Minibinder design against a RES/Xre antitoxin

The target is the type II RES/Xre toxin-antitoxin system antitoxin from Vaginella massiliensis, or possibly one domain of it.

Target sequence: MSYIYQKHHDMLTINEKLTYNNIEEKSIYDFISISREGIRYATFDRIVKNSPFSLVEWAQFLHISERTLLRYKTDKKIFDSIQSEKILQITILIKRGTEIFETMGRFSKWLNIESVALGGITPKSLMDTSFGINLINDELTRIEYGIFS

Starting binder sequence: MSREIDEAARELADEEGLESLQDRVIFSLLAHIYIFGLLPGEEAADVRAAPTPEEQYRRILRRLYEKFRSEYEDE

Modelled complex:
């Protein structure tokens, strides 16, 4: 039997929850530091390639044009702190969504479905603001509880 | 499992000399996305043959790292 399969079944034991909570607190300070430093384009590129979103969609979330992103690539530019924070927020959201839905593909499909809980709009349409990402996270929490209840 | 993934990612980052906080933290986040995204039976044969969960994670994350290493060639 694959150890990967066992991992999917064992991930939320009481001991792991306690350890996970402690790690999350330290991780928040790291996210603050990285946002202040600014994300390098090479780092962003790795994130994009492991996300379910196109470069056009990433440009929309960051409120810049695709042409501007392509210039950032050429110039090896560092994203400003506001952009960097958004990139991190979305990456953390992808991690959480992938874990809850078991695959990135399933999470991506959910992001494109109009949600009654969100007033009939798609979760993806909210990703360009921090408030919108908070609403998505709240909905993921409700789904997570339904998975375990 | 989440802790085990973080430990494997940290160990690989140490071995490969990733010292930047940004590189280490993002690699850890992407490690979680990558490992959770694998369906049962999709892993390579050498990953499936690993004698311990730690070694299995190490082999998976090395594949992820090598993919990113080639993308670092412009640095």
């Amino acid at each position: 039997m694959s150890y990967i399969y066992q991992k999917h079944h064992d991930m939320l034991t009481i001991n792991e929850k306690l350890t996970y909570n402690n790690i999350e607190e330290k991780s928040i300070y790291d996210f603050i530091s990285i946002s202040r430093e600014g994300i390098r384009y090479a780092t962003f590129d790795r994130i994009v390639k492991n996300s379910p979103f196109s470069l056009v969609e990433w440009a929309q979330f960051l409120h810049i044009s695709e042409r501007t992103l392509l210039r950032y690539k050429t110039d090896k530019k560092i994203f400003d702190s506001i952009q960097s924070e958004k990139i991190l927020q979305i990456t953390i959201l992808i991690k959480r969504g992938t874990e809850i839905f078991e695959t990135m593909g399933r999470f991506s499909k959910w992001l494109n479905i109009e949600s009654v809980a969100l007033g009939g709009i798609t979760p993806k349409s909210l990703m360009d603001t921090s408030f919108g990402i908070n609403l998505i996270n709240d909905e993921l929490t409700r789904i997570e509880y339904g998975i375990f209840s | 499992m989440s802790r085990e993934i973080d430990e494997a990612a940290r160990e690989l980052a140490d071995e490969e000399g990733l010292e930047s906080l940004q590189d280490r933290v993002i690699f850890s986040l992407l490690a979680h996305i990558y490992i959770f995204g694998l369906l049962p039976g999709e892993e390579a044969a050498d990953v499936r043959a690993a004698p311990t969960p730690e070694e299995q994670y190490r082999r998976i994350l090395r594949r992820l790292y090598e993919k990113f290493r080639s993308e670092y060639e412009d640095e």

All structures and outcomes here are computed predictions, and none has been tested experimentally.

1. Swapping L29E and F68K into the starting binder makes predicted binding much weaker. Binder L29 originally rests against target T91, I92 and K95, and binder F68 against target R46. The variant cannot be placed reliably, so its contacts are unknown. Burying a carboxylate at 29 or bringing lysine near arginine could each be costly. The starting design remains the current lead.

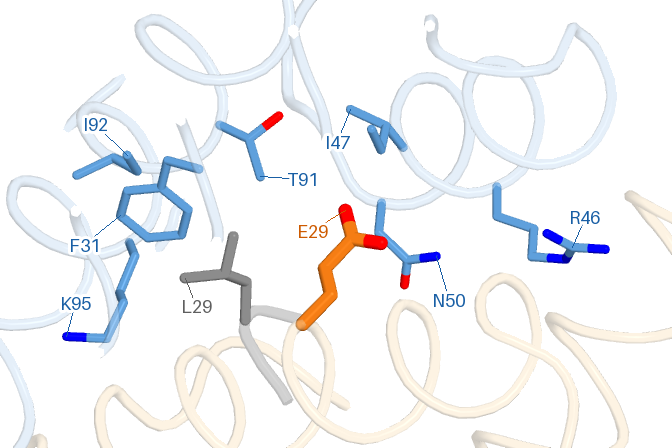
L29E near target T91, I92 and K95, overlaid on the earlier pose, with the old side chain gray, the new one orange and target residues blue. Throughout, dashed lines are the polar contacts of just the one model drawn; some don't hold up in repeat predictions, and the text doesn't count them.

2. With P51R, P53M and Y57W, predicted affinity falls. None of these binder positions holds a consistent target contact before or after, so the contacts do not explain the drop. Removing prolines from the loop and the beginning of helix 4 may affect the binder's own fold.

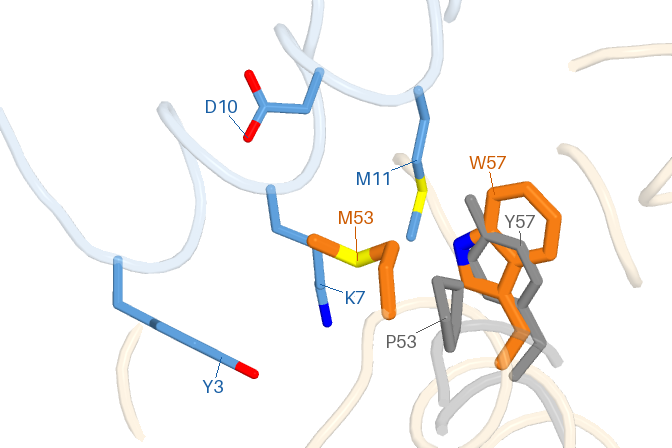
P53M and Y57W, shown with target Y3, K7, D10 and M11.

3. F36R with E71Y is predicted to improve binding. Binder F36 meets only target E99, whereas R36 lies along both T98 and E99, bringing positive charge to an acidic spot. Binder E71 forms a salt bridge with target K49 but sits near the like-charged D45. Y71 instead lies against target A42, D45 and R46 and hydrogen-bonds to D45 and K49, plausibly relieving repulsion while covering more surface. Binder F68 also reaches target K49. Neither swap can be credited alone, and both carry forward in what is now the current lead.

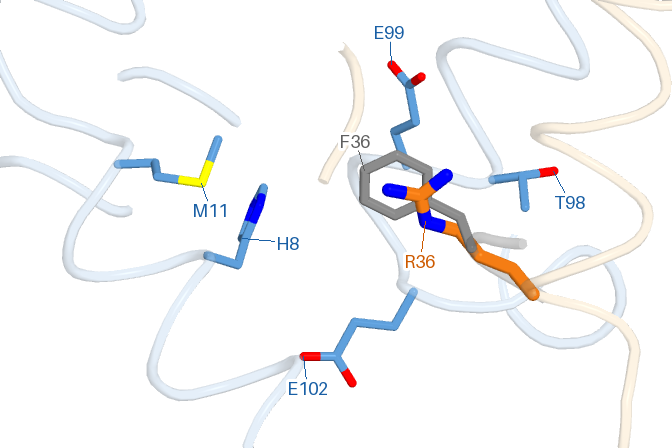
F36R, shown with target T98, E99 and E102.

4. G41A and D74E lower predicted affinity. Binder position 41 stays off the interface, and the longer E74 only grazes target K76, which D74 does not steadily reach. Elsewhere, binder F68 leaves target K49 and binder Y71 loses its hydrogen bond to target D45, so the cost may be indirect.

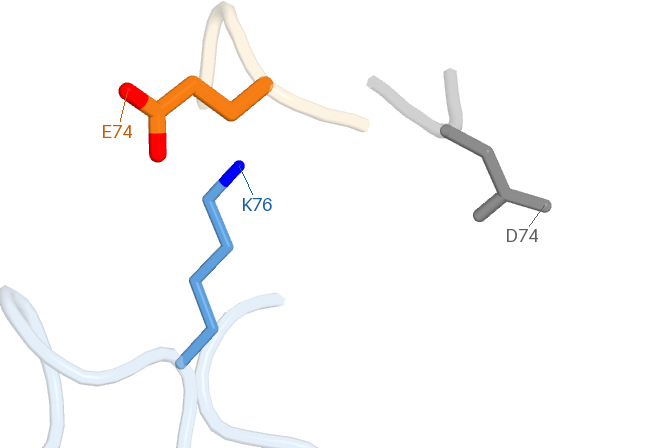
D74E beside target K76, with the old binder overlaid on the new pose.

5. Predicted binding is far weaker with E4M, F27D and Y72F. Binder D27 forms a salt bridge with target R46, which F27 only brushes. F72 still leans on that arginine but lacks the hydroxyl for Y72's hydrogen bond, and position 4 stays out of contact. The binder shifts, losing contacts from Q22, F68 and Y71 to target R40, K49 and A42, respectively. The new charge pair evidently does not compensate.

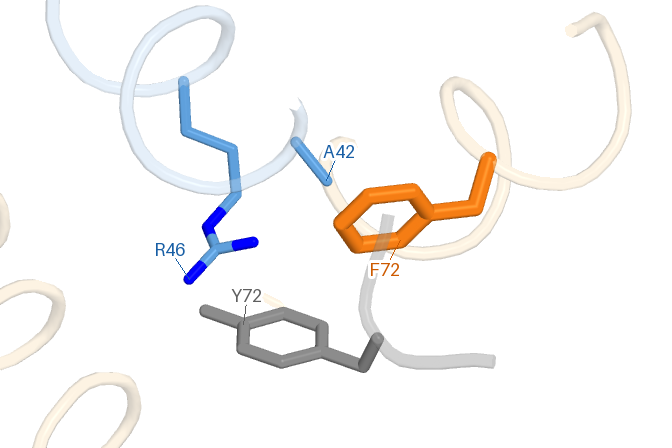
Y72F near target A42 and R46, with the old binder overlaid on the new pose.

6. E4D, Q22Y and L64F are predicted to impair binding severely. Binder Q22 nestles among target I34, I39, R40 and T43, hydrogen-bonding to E37, T43 and the backbone of G38 and R40. Y22 occupies the same site but loses the E37 and G38 bonds. Positions 4 and 64 change little. Despite gains elsewhere, nearby binder L21, D23 and I26 lose contacts with target I34, R46 and I47, suggesting that the ring fits less well than the slim amide.

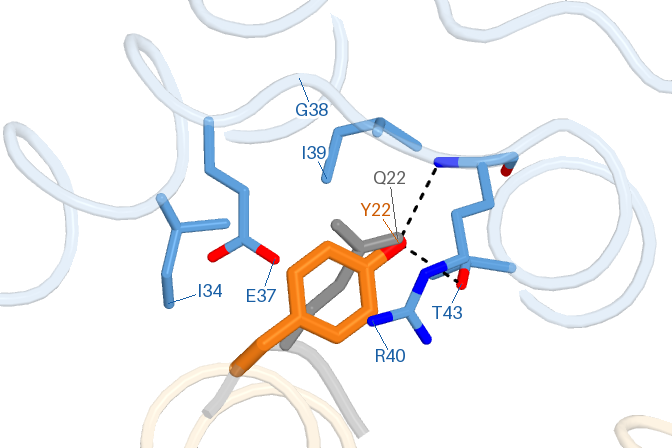
Q22Y among target I34, E37, G38, I39, R40 and T43.

7. Predicted affinity falls with D6S, R36P and Y71D. Binder P36 keeps target T98 but loses E99. D71 forms a salt bridge with target K49, yet gives up the tyrosine's contact with A42 and puts negative charge back beside D45. Either change could account for the decline, while position 6 has no lasting contact in either form.

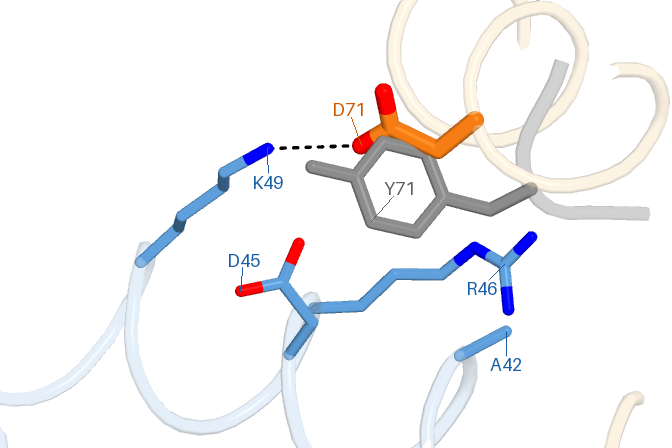
Y71D, shown with target A42, D45, R46 and K49.

8. Combining I26T, I33F and Y72D sharply lowers predicted affinity. Binder T26 still meets target T43 and I47, but with a smaller, more polar side chain. F33 reaches beyond target I94 and K95 to N50, T91 and M104, while D72 replaces tyrosine's packing and hydrogen bond at R46 with a salt bridge. Binder L29 loses target I92, so the bulkier F33 may be displacing its neighbor.

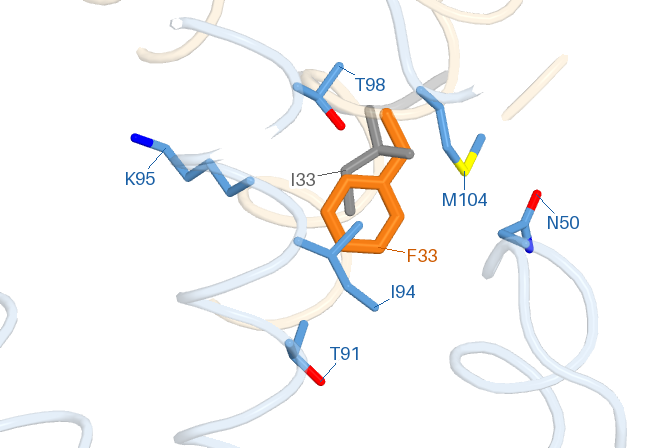
I33F among target N50, T91, I94, K95 and M104.

9. The variant with Q56R, Y65F and D74E is predicted to bind more weakly. Binder positions 56 and 65 stay clear of the target, and E74 again only skims target K76. As in variant 4, binder F68 parts from target K49, but the contacts offer little further explanation.

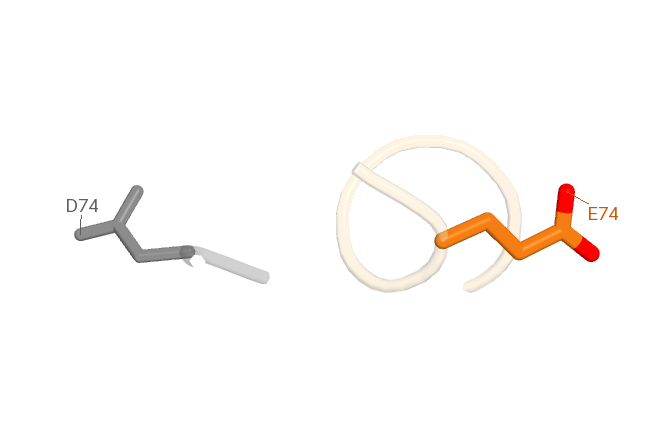
D74E, with the old binder overlaid on the new pose and no target residue close enough to draw.

10. D6M, F27W and R36Y bring a steep fall in predicted affinity. In the current lead, binder D6 is off the interface, F27 lightly touches target R46, and R36 lies against target T98 and E99. No dependable binding arrangement emerges for the variant. Extra bulk at 27 and lost charge at 36 are possible causes.

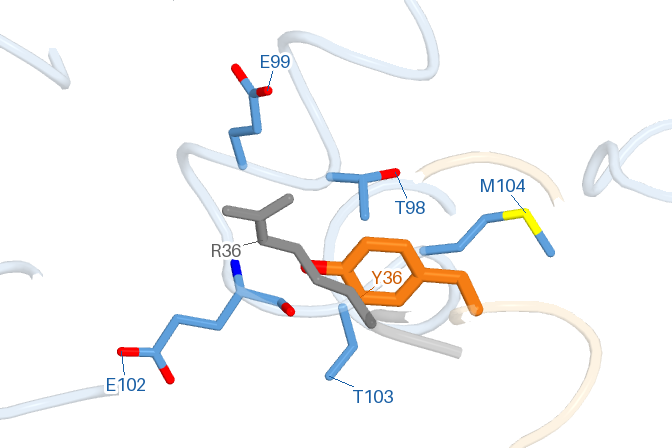
R36Y near target T98, E99 and E102, overlaid on the earlier pose.

11. L29P, I33Y and E75Q make predicted binding much weaker. Binder L29 and I33 cover target T91, I92, I94 and K95 in the current lead, while E75 has no stable partner. The variant's placement is too uncertain to read contacts from. Proline lacks the backbone NH needed within a helix, making disruption of helix 2 a plausible cause.

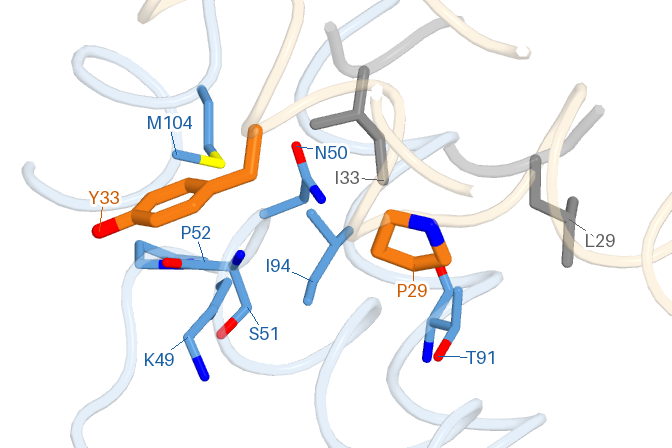
I33Y and L29P near target N50, T91, I94 and M104, overlaid on the earlier pose.

12. L21I, L29A and Y71D are predicted to impair binding. Binder I21 preserves the contacts with target D30 and I34. The short A29 loses target I92 and scarcely reaches T91 and K95, probably leaving that patch underfilled. D71 loses the tyrosine's contacts and again sits near target D45, this time without a salt bridge to offset the like charges.

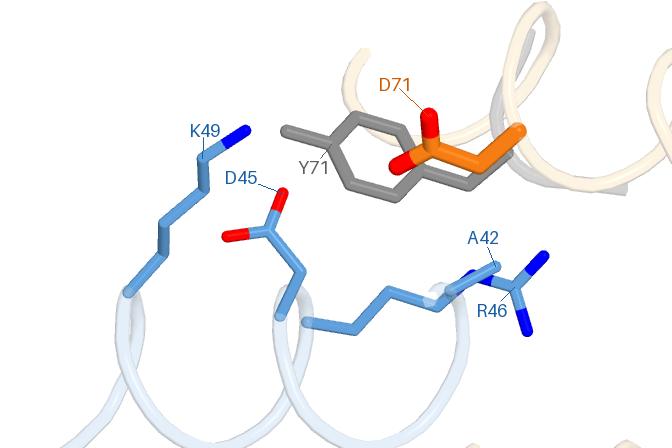
Y71D beside target A42, D45, R46 and K49.

13. With I26L and L30M, predicted affinity drops steeply. Binder position 26 still meets target T43 and I47, and position 30 still meets R46 and I47. Binder F68 loses target K49, and binder E75 gains a backbone hydrogen bond to target K76. These modest changes do not explain so large a fall, though side-chain shape may matter here.

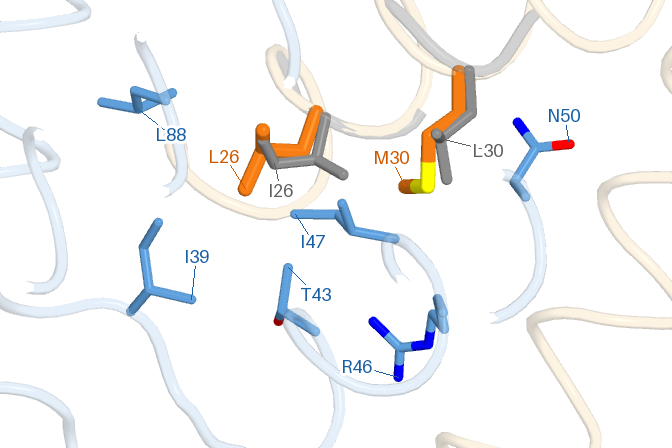
I26L and L30M, shown with target T43, R46 and I47.

14. Predicted binding is weaker with S2K and F68L. Binder K2 forms a salt bridge with target E99, which S2 only grazes. However, F68 spans target R46, K49 and N50, while the smaller L68 keeps only R46. Binder Y71 gains packing against target K49 but loses A42 and its bond to D45, suggesting that the ring at 68 helps position its neighbor.

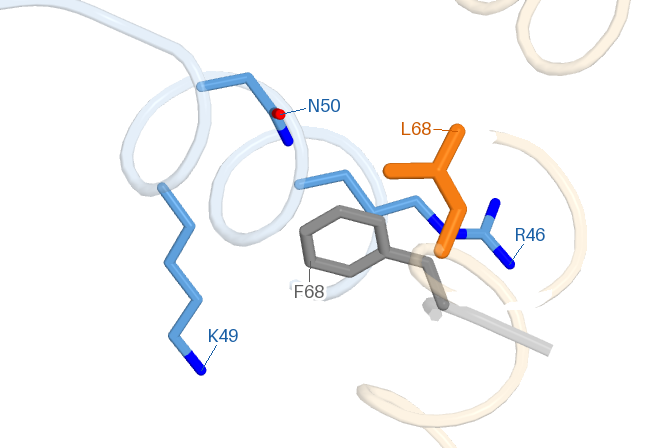
F68L near target R46, K49 and N50.

15. H32Q and E75I are predicted to impair binding greatly. Binder Q32 stays against target K95 but lacks histidine's hydrogen bond to E99, and position 75 has no regular contact either way. The binder repositions, and its R36 forms a salt bridge with target E99. Meanwhile binder Q22, L29 and L30 lose packing against target T43, I92 and I47, respectively, which probably outweighs that gain.

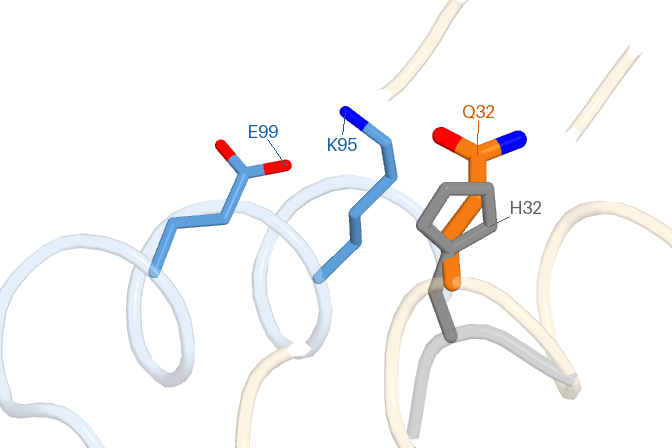
H32Q beside target K95 and E99.

16. Predicted affinity falls markedly with S28T and R36F. Binder position 28 remains off the interface, and the restored F36 keeps target E99 but loses T98. The binder settles differently, with its L30 leaving target I47 and its F68 leaving target K49. This fits a preference for arginine at 36, although the branched T28 could also disturb helix 2.

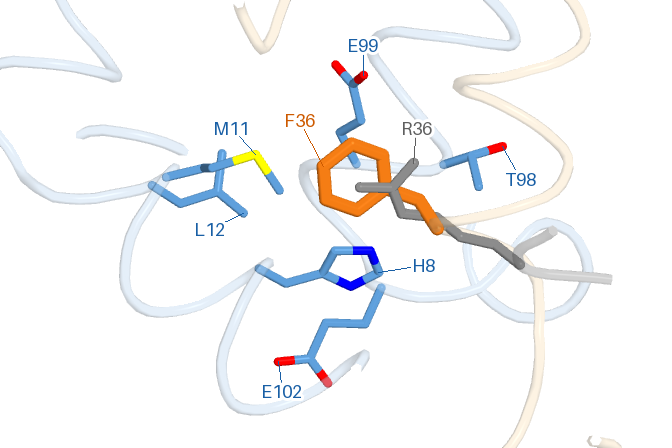
R36F, shown with target T98, E99 and E102.

17. V25I with Y72T weakens predicted binding. Binder I25 meets the same target D30, F31 and I34 as valine. T72 hardly reaches target R46, losing tyrosine's packing and hydrogen bond, and binder Y71 loses its bond to target D45. The shorter side chain at 72 is the likelier cause, though the swaps are not separated.

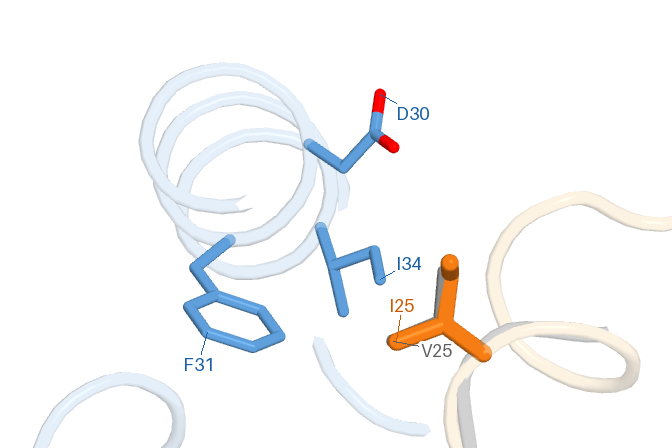
V25I among target D30, F31 and I34.

18. S2D, E16W and L61R raise predicted affinity. Binder D2 puts a like charge near target E99, which S2 only brushes, and positions 16 and 61 have no persistent target contact before or after. Binder Y71 gains hydrogen bonds to target N50 and, through backbone, R46. Binder R36 loses target T98, and binder F68 loses target R46 and K49. The contacts do not clearly explain the gain, which may come from a change in how the binder's helices sit. All three swaps carry forward.

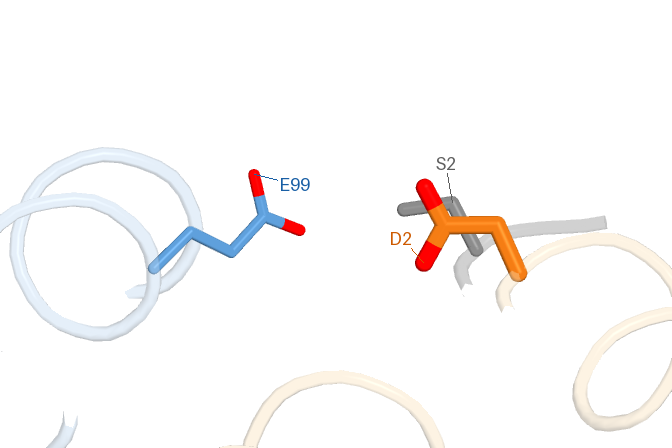
S2D beside target E99.

Variant 18 is the best design overall. It carries S2D, E16W, F36R, L61R and E71Y, and its confidently modelled interface is predicted to bind far more strongly than the start.

Final binder sequence: MDREIDEAARELADEWGLESLQDRVIFSLLAHIYIRGLLPGEEAADVRAAPTPEEQYRRIRRRLYEKFRSYYEDE

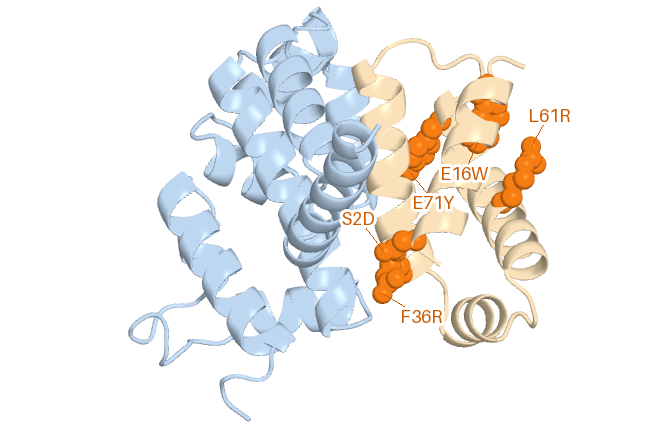
The final complex, with the target pale blue, the binder pale orange and side chains that differ from the start as orange spheres.

For this target, the predictions favor a binder whose helix 2 presents closely fitted aliphatic side chains. Binder L21 and V25 cover target D30 and I34, I26 and L30 flank I47, and L29 and I33 cover F31, T91, I94 and K95. Around them, the favored binder has a hydrogen-bonding amide, Q22, at the target's G38–R40 loop and an acid, D23, paired with target R40 and R46. Binder H32 lies against target K95, and the positive R36 against target E99. On helix 4, tyrosines at 71 and 72 are preferred beside target R46, with Y71 also bonding to target N50.

The predictions argue against charge, proline or a very small side chain at binder position 29, aromatic bulk at 22 or 33, an acid at 71, and replacing Y72 or F68. Even conservative swaps at 26 and 30 fare poorly together, and an added salt bridge is no guarantee of stronger predicted binding. Because every variant combines swaps, these preferences for individual positions remain inferences.